Antibody recognition of a cupin domain

The target is a cupin domain-containing protein from Microbacteriaceae, possibly a single domain of it.

Target sequence: MSHGDVQLESENFRVTQWVLQPEEEIPLHLHEHHYVVVPLVNGTLKVVPTEGDSFELALTKGVAYERSAGAHHVVGNAGSEELRFLEVENLHTGLTG

Starting antibody Fv, numbered sequentially along each chain: VH: EVQLLESGGGLVQPGGSLRLSCAASGFTFSDYGMSWVRQAPGKGLEWVSAISWGGATTYYADSVKGRFTISRDNSKNTLYLQMNSLRAEDTAVYYCAKGQTYLDYWGQGTLVTVSS VL: DIQMTQSPSSLSASVGDRVTITCRASQSIFNYLNWYQQKPGKAPKLLIYAASSLRSGVPSRFSGSGSGTDFTLTISSLQPEDFATYYCQQVTIRPPWTFGQGTKVEIK

Co-folded model of the target and the binder:
């Protein structure tokens, strides 16, 4: 079952867990803050930007990476098993910082 | 440019069946989820069904669960809606739309009339 | 299921007027809300997503605001082509992805 579950929101950070079954999508949205993605399992993320071709990203359990604010995209689980990851937003950063 | 062309609508008696088709062009069909949305004459929009880009996940409104089946054939760039056990309240224009949670392109719709 | 209630159900306005339409969700949907415009005999057009983000090509006189349960579509200076019916739709990550009942904007 696909849900965005906010685990923590402080003055500085918001931590959201995403759980996506095969081919489930996070809706198109604007990322207002810089954020870190922390994969909780190995998997494959499909990214569909508003312009240009879709692409896939390999997610490796425990190998975090950073993304800049300003992204508009749909993301989905391109794998055959449940995908689980955290997004850690720095609430003091981003498009209106 | 993106085009969605629905077909298969018509007049059918209560309890009957119809299969709607939506031919897609102008985008990579297999990259996108798809939706069916209907509108009864003179009424508002009602979400009916959606399907993921590869077809692994399907979703239905409670009003159509068990009677309608959404499917897709990515080799033919075509979305389908099989409608069984039709009722008068299913009378509507049925729209095909690109996407699941933001419906940026829509077809012009096909009319389904369920009447005895 | 999340119910979406729009108000008013219809309104009359003149070219140049500021028009405000509201949409209320029966529970929090954060900012997962779309607005659509529909003219008679035509398919809907997406105007706004994520409550306030304008789709490319949509005139800047359209704006969206709100979060949680209360949302507003504003047309700052109504134009002849804006007479239409407007719908909100909640688009949380779980269906059903329900529409409001619509608001018809008519010429005065």
């Amino acid at each position: 079952m696909s849900h965005g579950d906010v685990q923590l929101e402080s003055e500085n950070f918001r931590v959201t867990q995403w759980v996506l079954q095969p081919e489930e999508e996070i809706p198109l949205h604007l990322h207002e803050h810089h954020y870190v993605v922390v994969p909780l399992v190995n998997g494959t993320l499909k990214v569909v930007p508003t312009e240009g071709d879709s692409f896939e990203l390999a997610l490796t359990k425990g190998v975090a990476y950073e993304r800049s604010a300003g992204a508009h995209h749909v993301v989905g689980n391109a794998g055959s098993e449940e995908l689980r990851f955290l997004e850690v937003e720095n609430l003091h950063t981003g498009l209106t910082g | 440019e993106v085009q969605l062309l629905e077909s298969g609508g018509g007049l059918v008696q209560p309890g009957g069946s119809l299969r709607l088709s939506c031919a897609a062009s102008g985008f990579t069909f297999s990259d996108y989820g798809m939706s069916w949305v209907r509108q009864a004459p003179g009424k508002g929009l009602e979400w009916v069904s959606a399907i993921s880009w590869g077809g692994a996940t399907t979703y239905y409104a409670d009003s159509v669960k068990g009677r309608f089946t959404i499917s897709r054939d990515n080799s033919k760039n075509t979305l389908y809606l099989q409608m069984n056990s039709l009722r008068a309240e299913d009378t509507a224009v049925y729209y095909c739309a690109k996407g699941q949670t933001y419906l940026d392109y829509w077809g012009q719709g096909t009319l389904v009339t369920v009447s005895s | 299921d999340i119910q979406m209630t729009q108000s008013p159900s219809s309104l009359s306005a003149s070219v140049g007027d500021r028009v405000t339409i509201t949409c209320r969700a029966s529970q929090s949907i954060f900012n997962y809300l779309n607005w659509y415009q529909q003219k008679p005999g035509k398919a809907p057009k997406l105007l706004i997503y994520a409550a306030s983000s304008l789709r490319s090509g949509v005139p800047s006189r359209f704006s969206g605001s709100g979060s949680g349960t209360d949302f507003t579509l504003t047309i700052s200076s109504l134009q002849p082509e804006d007479f239409a019916t407007y719908y909100c739709q909640q688009v949380t990550i779980r269906p059903p992805w329900t529409f409001g009942q619509g608001t018809k904007v008519e010429i005065k």

The structures and binding effects described here come from computation rather than measurement.

The first design has isoleucine in place of heavy-chain Asp31 and serine in place of heavy-chain Tyr32. In silico, its affinity falls far below the starting sequence's. In this CDR-H1 pair, Asp31 hydrogen-bonds to target Lys46 and Ser54, and Tyr32 rests against target Val48. The mutant cannot be placed reliably on the target, so the loss cannot be traced to either residue.

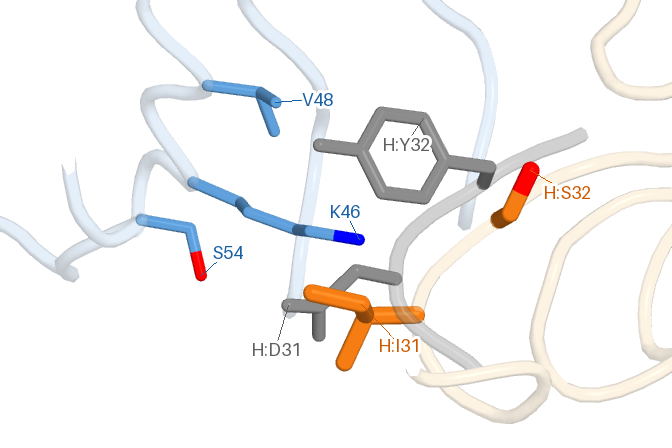
Isoleucine and serine in place of heavy-chain Asp31 and Tyr32, with old side chains gray, new ones orange, and target Lys46, Val48 and Ser54 blue. These views use one predicted model apiece and draw its polar contacts as dashes; only those that persist from model to model count as bonds in the text.

Carrying arginine in place of heavy-chain Thr57 and tryptophan in place of light-chain Tyr32, the antibody is predicted to attach more firmly. In CDR-H2, threonine hydrogen-bonds to the backbone of target Pro22, whereas arginine lies along target Glu23 and Glu24. In CDR-L1, tryptophan keeps tyrosine's contact with target Pro27 and also reaches target His3 and Trp18. Charge complementarity and the broader ring may both help. This design becomes the parent sequence.

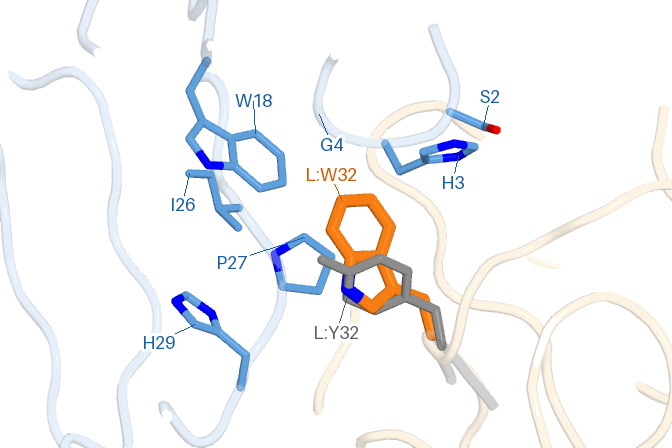
Tryptophan in place of light-chain Tyr32, with target His3, Trp18 and Pro27.

Given alanine in place of heavy-chain Trp53 and isoleucine in place of light-chain Tyr49, the model expects greatly diminished binding. Trp53, in CDR-H2, spreads over target Glu23, Glu25, Lys46 and Gly76 through Ala78. The framework residue Tyr49 meets target Leu28 and hydrogen-bonds to target His72. No dependable bound arrangement emerges, plausibly because smaller aliphatic groups cannot replace these rings. The parent sequence stands.

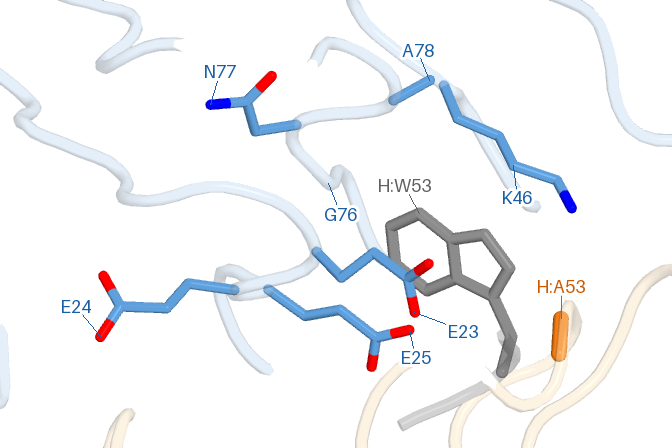
Alanine in place of heavy-chain Trp53, with target Glu23, Glu25, Lys46 and Gly76 through Ala78.

When asparagine is put in place of light-chain Ser28 and leucine in place of light-chain Phe30, predicted affinity holds. Neither CDR-L1 position touches the target consistently before or after, which probably explains the tolerance. Neither mutation is kept.

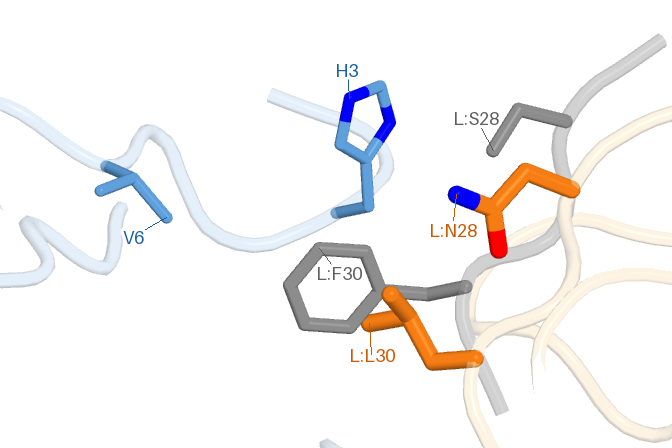
Asparagine and leucine in place of light-chain Ser28 and Phe30, with target His3 and Val6.

With serine in place of heavy-chain Tyr102 and isoleucine in place of light-chain Thr92, affinity in silico improves over the parent sequence. Serine preserves the CDR-H3 contact with target Leu28, while isoleucine in CDR-L3 gives up threonine's faint touch on target Pro27. Light-chain Tyr49 gains contact with target His29, but heavy-chain Gln100 loses its hydrogen bond to target Glu25. These exchanges do not clearly explain the gain. Both mutations enter the parent sequence.

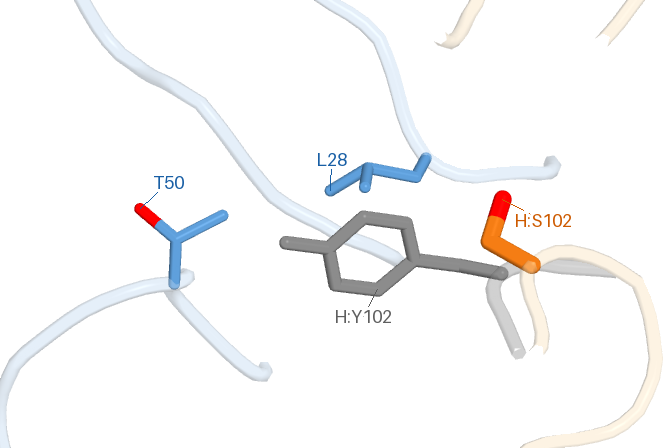
Serine in place of heavy-chain Tyr102, with target Leu28 and Thr50.

Carrying isoleucine in place of both heavy-chain Tyr32 and light-chain Ser53, the antibody is expected to attach about as firmly as before. The heavy-chain isoleucine only grazes target Val48 and Lys46, while the light-chain one, in CDR-L2, turns a marginal contact with target Leu30 into hydrophobic packing. The effects may cancel, or both may be small. The parent sequence is unchanged.

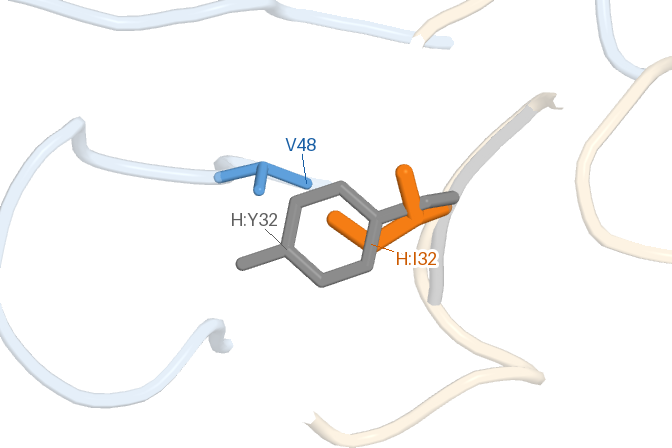
Isoleucine in place of heavy-chain Tyr32, with target Val48.

Given serine in place of heavy-chain Asp31 and histidine in place of heavy-chain Tyr32, the model expects essentially unaltered binding. Serine cannot form the salt bridge that aspartate now makes with target Lys46, but it retains the hydrogen bonds to that residue and target Ser54. Histidine merely brushes target Val48. Hydrogen bonding may therefore matter more than charge at heavy-chain position 31. The pair is not adopted.

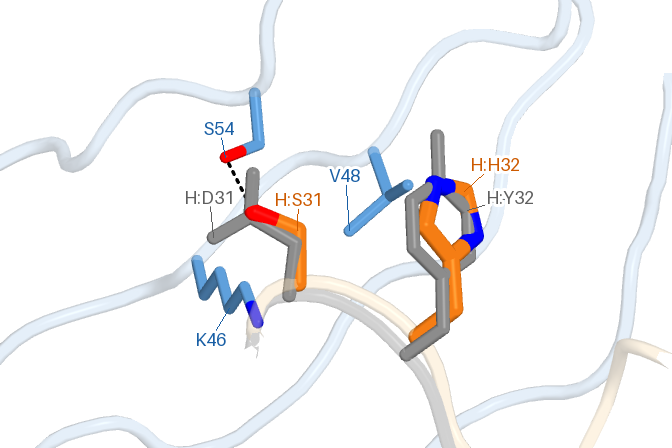
Serine and histidine in place of heavy-chain Asp31 and Tyr32, with target Lys46, Val48 and Ser54.

When glutamine is put in place of heavy-chain Tyr32 and histidine in place of heavy-chain Tyr59, computed affinity stays level. Glutamine again loosens the contact with target Val48, and histidine loses a tenuous CDR-H2 contact with target Glu24. The ring at heavy-chain position 32 appears dispensable, which casts suspicion on the earlier isoleucine at position 31, although serine at 32 is never tested alone. The parent sequence remains.

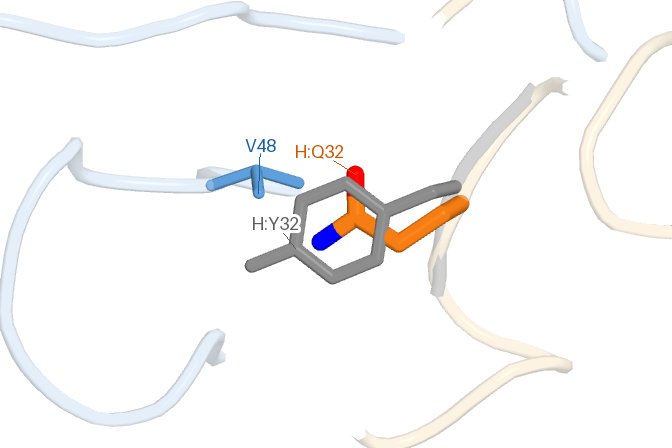
Glutamine in place of heavy-chain Tyr32, with target Val48.

With tryptophan in place of heavy-chain Gly33 and arginine in place of light-chain Tyr49, affinity in silico declines sharply. Where glycine in CDR-H1 scarcely meets target Glu25, tryptophan adds packing and hydrogen bonds to it and to the target Glu23 backbone. Arginine keeps target Leu28 but loses target His29 and His72, and heavy-chain Asp31 loses its salt bridge. The added bulk may shift the interface, or the tyrosine may be missed. Both mutations are discarded.

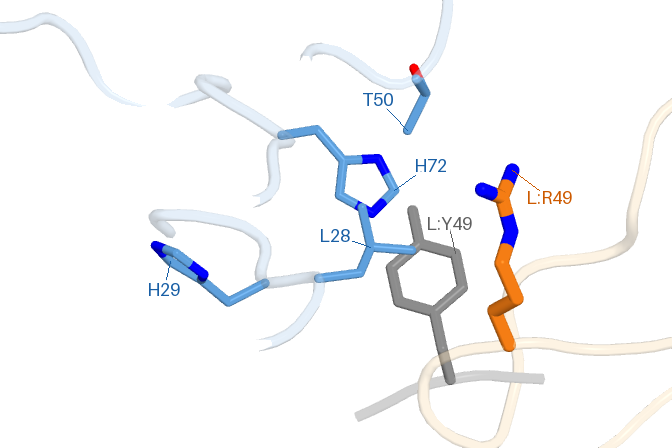
Arginine in place of light-chain Tyr49, with target Leu28, His29 and His72.

Carrying glutamine in place of heavy-chain Arg57 and lysine in place of light-chain Ser56, the antibody is predicted to attach with similar firmness. Glutamine reproduces arginine's packing on target Glu23 and Glu24 and its present hydrogen bond to the target Pro22 backbone, so length and polarity may suffice here. Lysine, in CDR-L2, turns a slight contact with target Glu51 into a salt bridge, without net benefit. The parent sequence is retained.

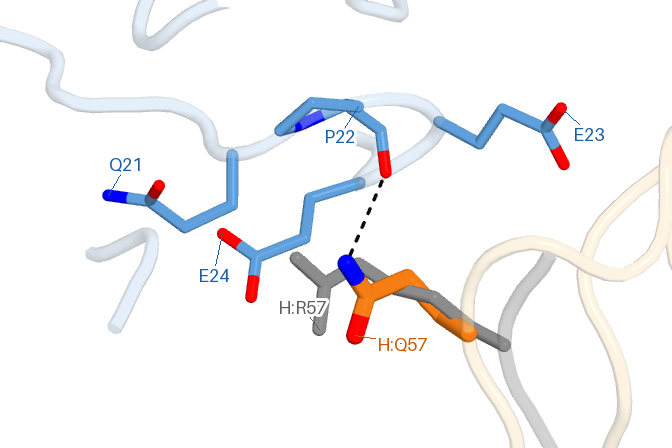
Glutamine in place of heavy-chain Arg57, with target Pro22, Glu23 and Glu24.

Given glutamate in place of heavy-chain Gly55 and threonine in place of heavy-chain Arg57, the model expects much weaker binding. Backbone-mediated hydrogen bonds to target Glu23 and Pro22 survive, but the shorter threonine no longer packs against target Glu23 and Glu24. Glutamate also brings negative charge to this acidic patch and may strain a CDR-H2 turn suited to glycine. Neither mutation is carried forward.

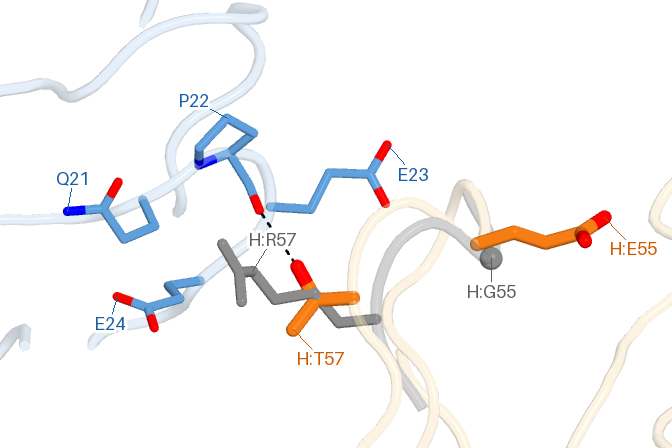
Glutamate and threonine in place of heavy-chain Gly55 and Arg57, with target Pro22, Glu23 and Glu24.

When leucine is put in place of light-chain Tyr49 and valine in place of light-chain Ile93, predicted affinity falls. Leucine touches target Leu28 and His72 but has no hydroxyl to hydrogen-bond with the latter, and contact with target His29 disappears. Valine, in CDR-L3, meets target His3, Trp18 and Pro27 but lacks isoleucine's backbone pairing with target Ser2. The new nonpolar contacts seem a poor exchange for hydrogen bonds, and the parent sequence stands.

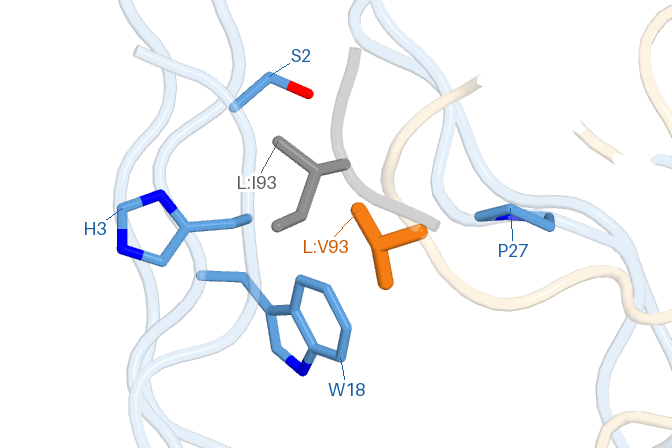
Valine in place of light-chain Ile93, with target Ser2, His3, Trp18 and Pro27.

With histidine in place of heavy-chain Gln100 and phenylalanine in place of heavy-chain Ser102, affinity in silico drops steeply. Histidine largely loses glutamine's contact with target Glu25. Phenylalanine still meets target Leu28, but light-chain Tyr49 loses target His29, reversing the change seen when serine was introduced. A ring at heavy-chain position 102 may crowd this region, though histidine could also be responsible. The pair is dropped.

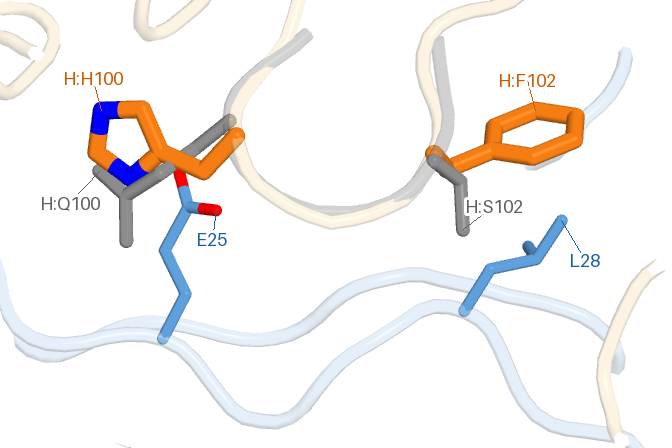
Histidine and phenylalanine in place of heavy-chain Gln100 and Ser102, with target Glu25 and Leu28.

Carrying aspartate in place of light-chain Ser56 and proline in place of light-chain Arg94, the antibody is expected to attach with much the same firmness. Aspartate sets a like charge beside target Glu51, and proline in CDR-L3 forfeits a salt bridge to target Glu24. Heavy-chain Gln100 regains its hydrogen bond to target Glu25. Both altered charge interactions may be too exposed to water to count for much. The parent sequence is unchanged.

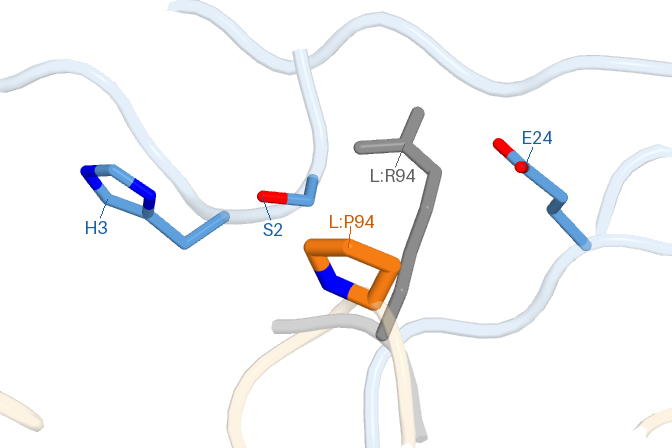
Proline in place of light-chain Arg94, with target Ser2, His3 and Glu24.

Given arginine in place of heavy-chain Ala56 and glycine in place of light-chain Ile92, the model expects improved binding. Arginine keeps alanine's backbone hydrogen bond to target Glu23, adds a salt bridge to it, and lies against target Pro22. Glycine makes only faint contacts, but neighboring light-chain Ile93 now reaches target Leu20 and Glu24, perhaps because the loop can settle closer. Either change could contribute, and both are kept.

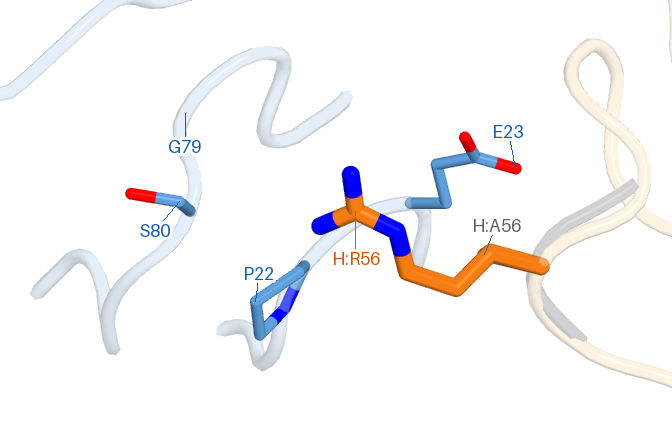
Arginine in place of heavy-chain Ala56, with target Pro22 and Glu23.

This design is the best overall, with predicted binding far stronger than at the start. It carries heavy-chain Arg56, Arg57 and Ser102 and light-chain Trp32 and Gly92.

Final sequence: VH: EVQLLESGGGLVQPGGSLRLSCAASGFTFSDYGMSWVRQAPGKGLEWVSAISWGGRRTYYADSVKGRFTISRDNSKNTLYLQMNSLRAEDTAVYYCAKGQTSLDYWGQGTLVTVSS VL: DIQMTQSPSSLSASVGDRVTITCRASQSIFNWLNWYQQKPGKAPKLLIYAASSLRSGVPSRFSGSGSGTDFTLTISSLQPEDFATYYCQQVGIRPPWTFGQGTKVEIK

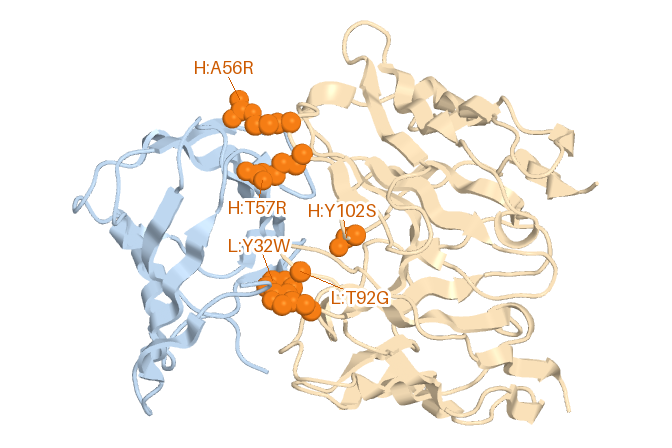
The final complex, with the target pale blue, the antibody pale orange, and side chains that differ from the start as orange spheres.

Because the mutations come in pairs, individual preferences remain inferences. Against target Pro22 through Glu24, the predictions favor a CDR-H2 that keeps Ser52, Trp53, Gly54 and Gly55, with arginine at heavy-chain position 56 and a long polar side chain at 57. They favor a hydrogen-bonding residue at heavy-chain position 31, glutamine at 100 and a small residue at 102. In the light chain, they favor tryptophan at 32 over target His3, Trp18 and Pro27, tyrosine at 49 beside target Leu28, His29 and His72, and glycine at 92 next to Ile93. Heavy-chain position 32 and the charges at light-chain positions 56 and 94 appear more forgiving. The changes to avoid, on these predictions, are acidic residues near target Glu23, bulk at heavy-chain positions 33 and 102, and loss of heavy-chain Trp53 or light-chain Tyr49.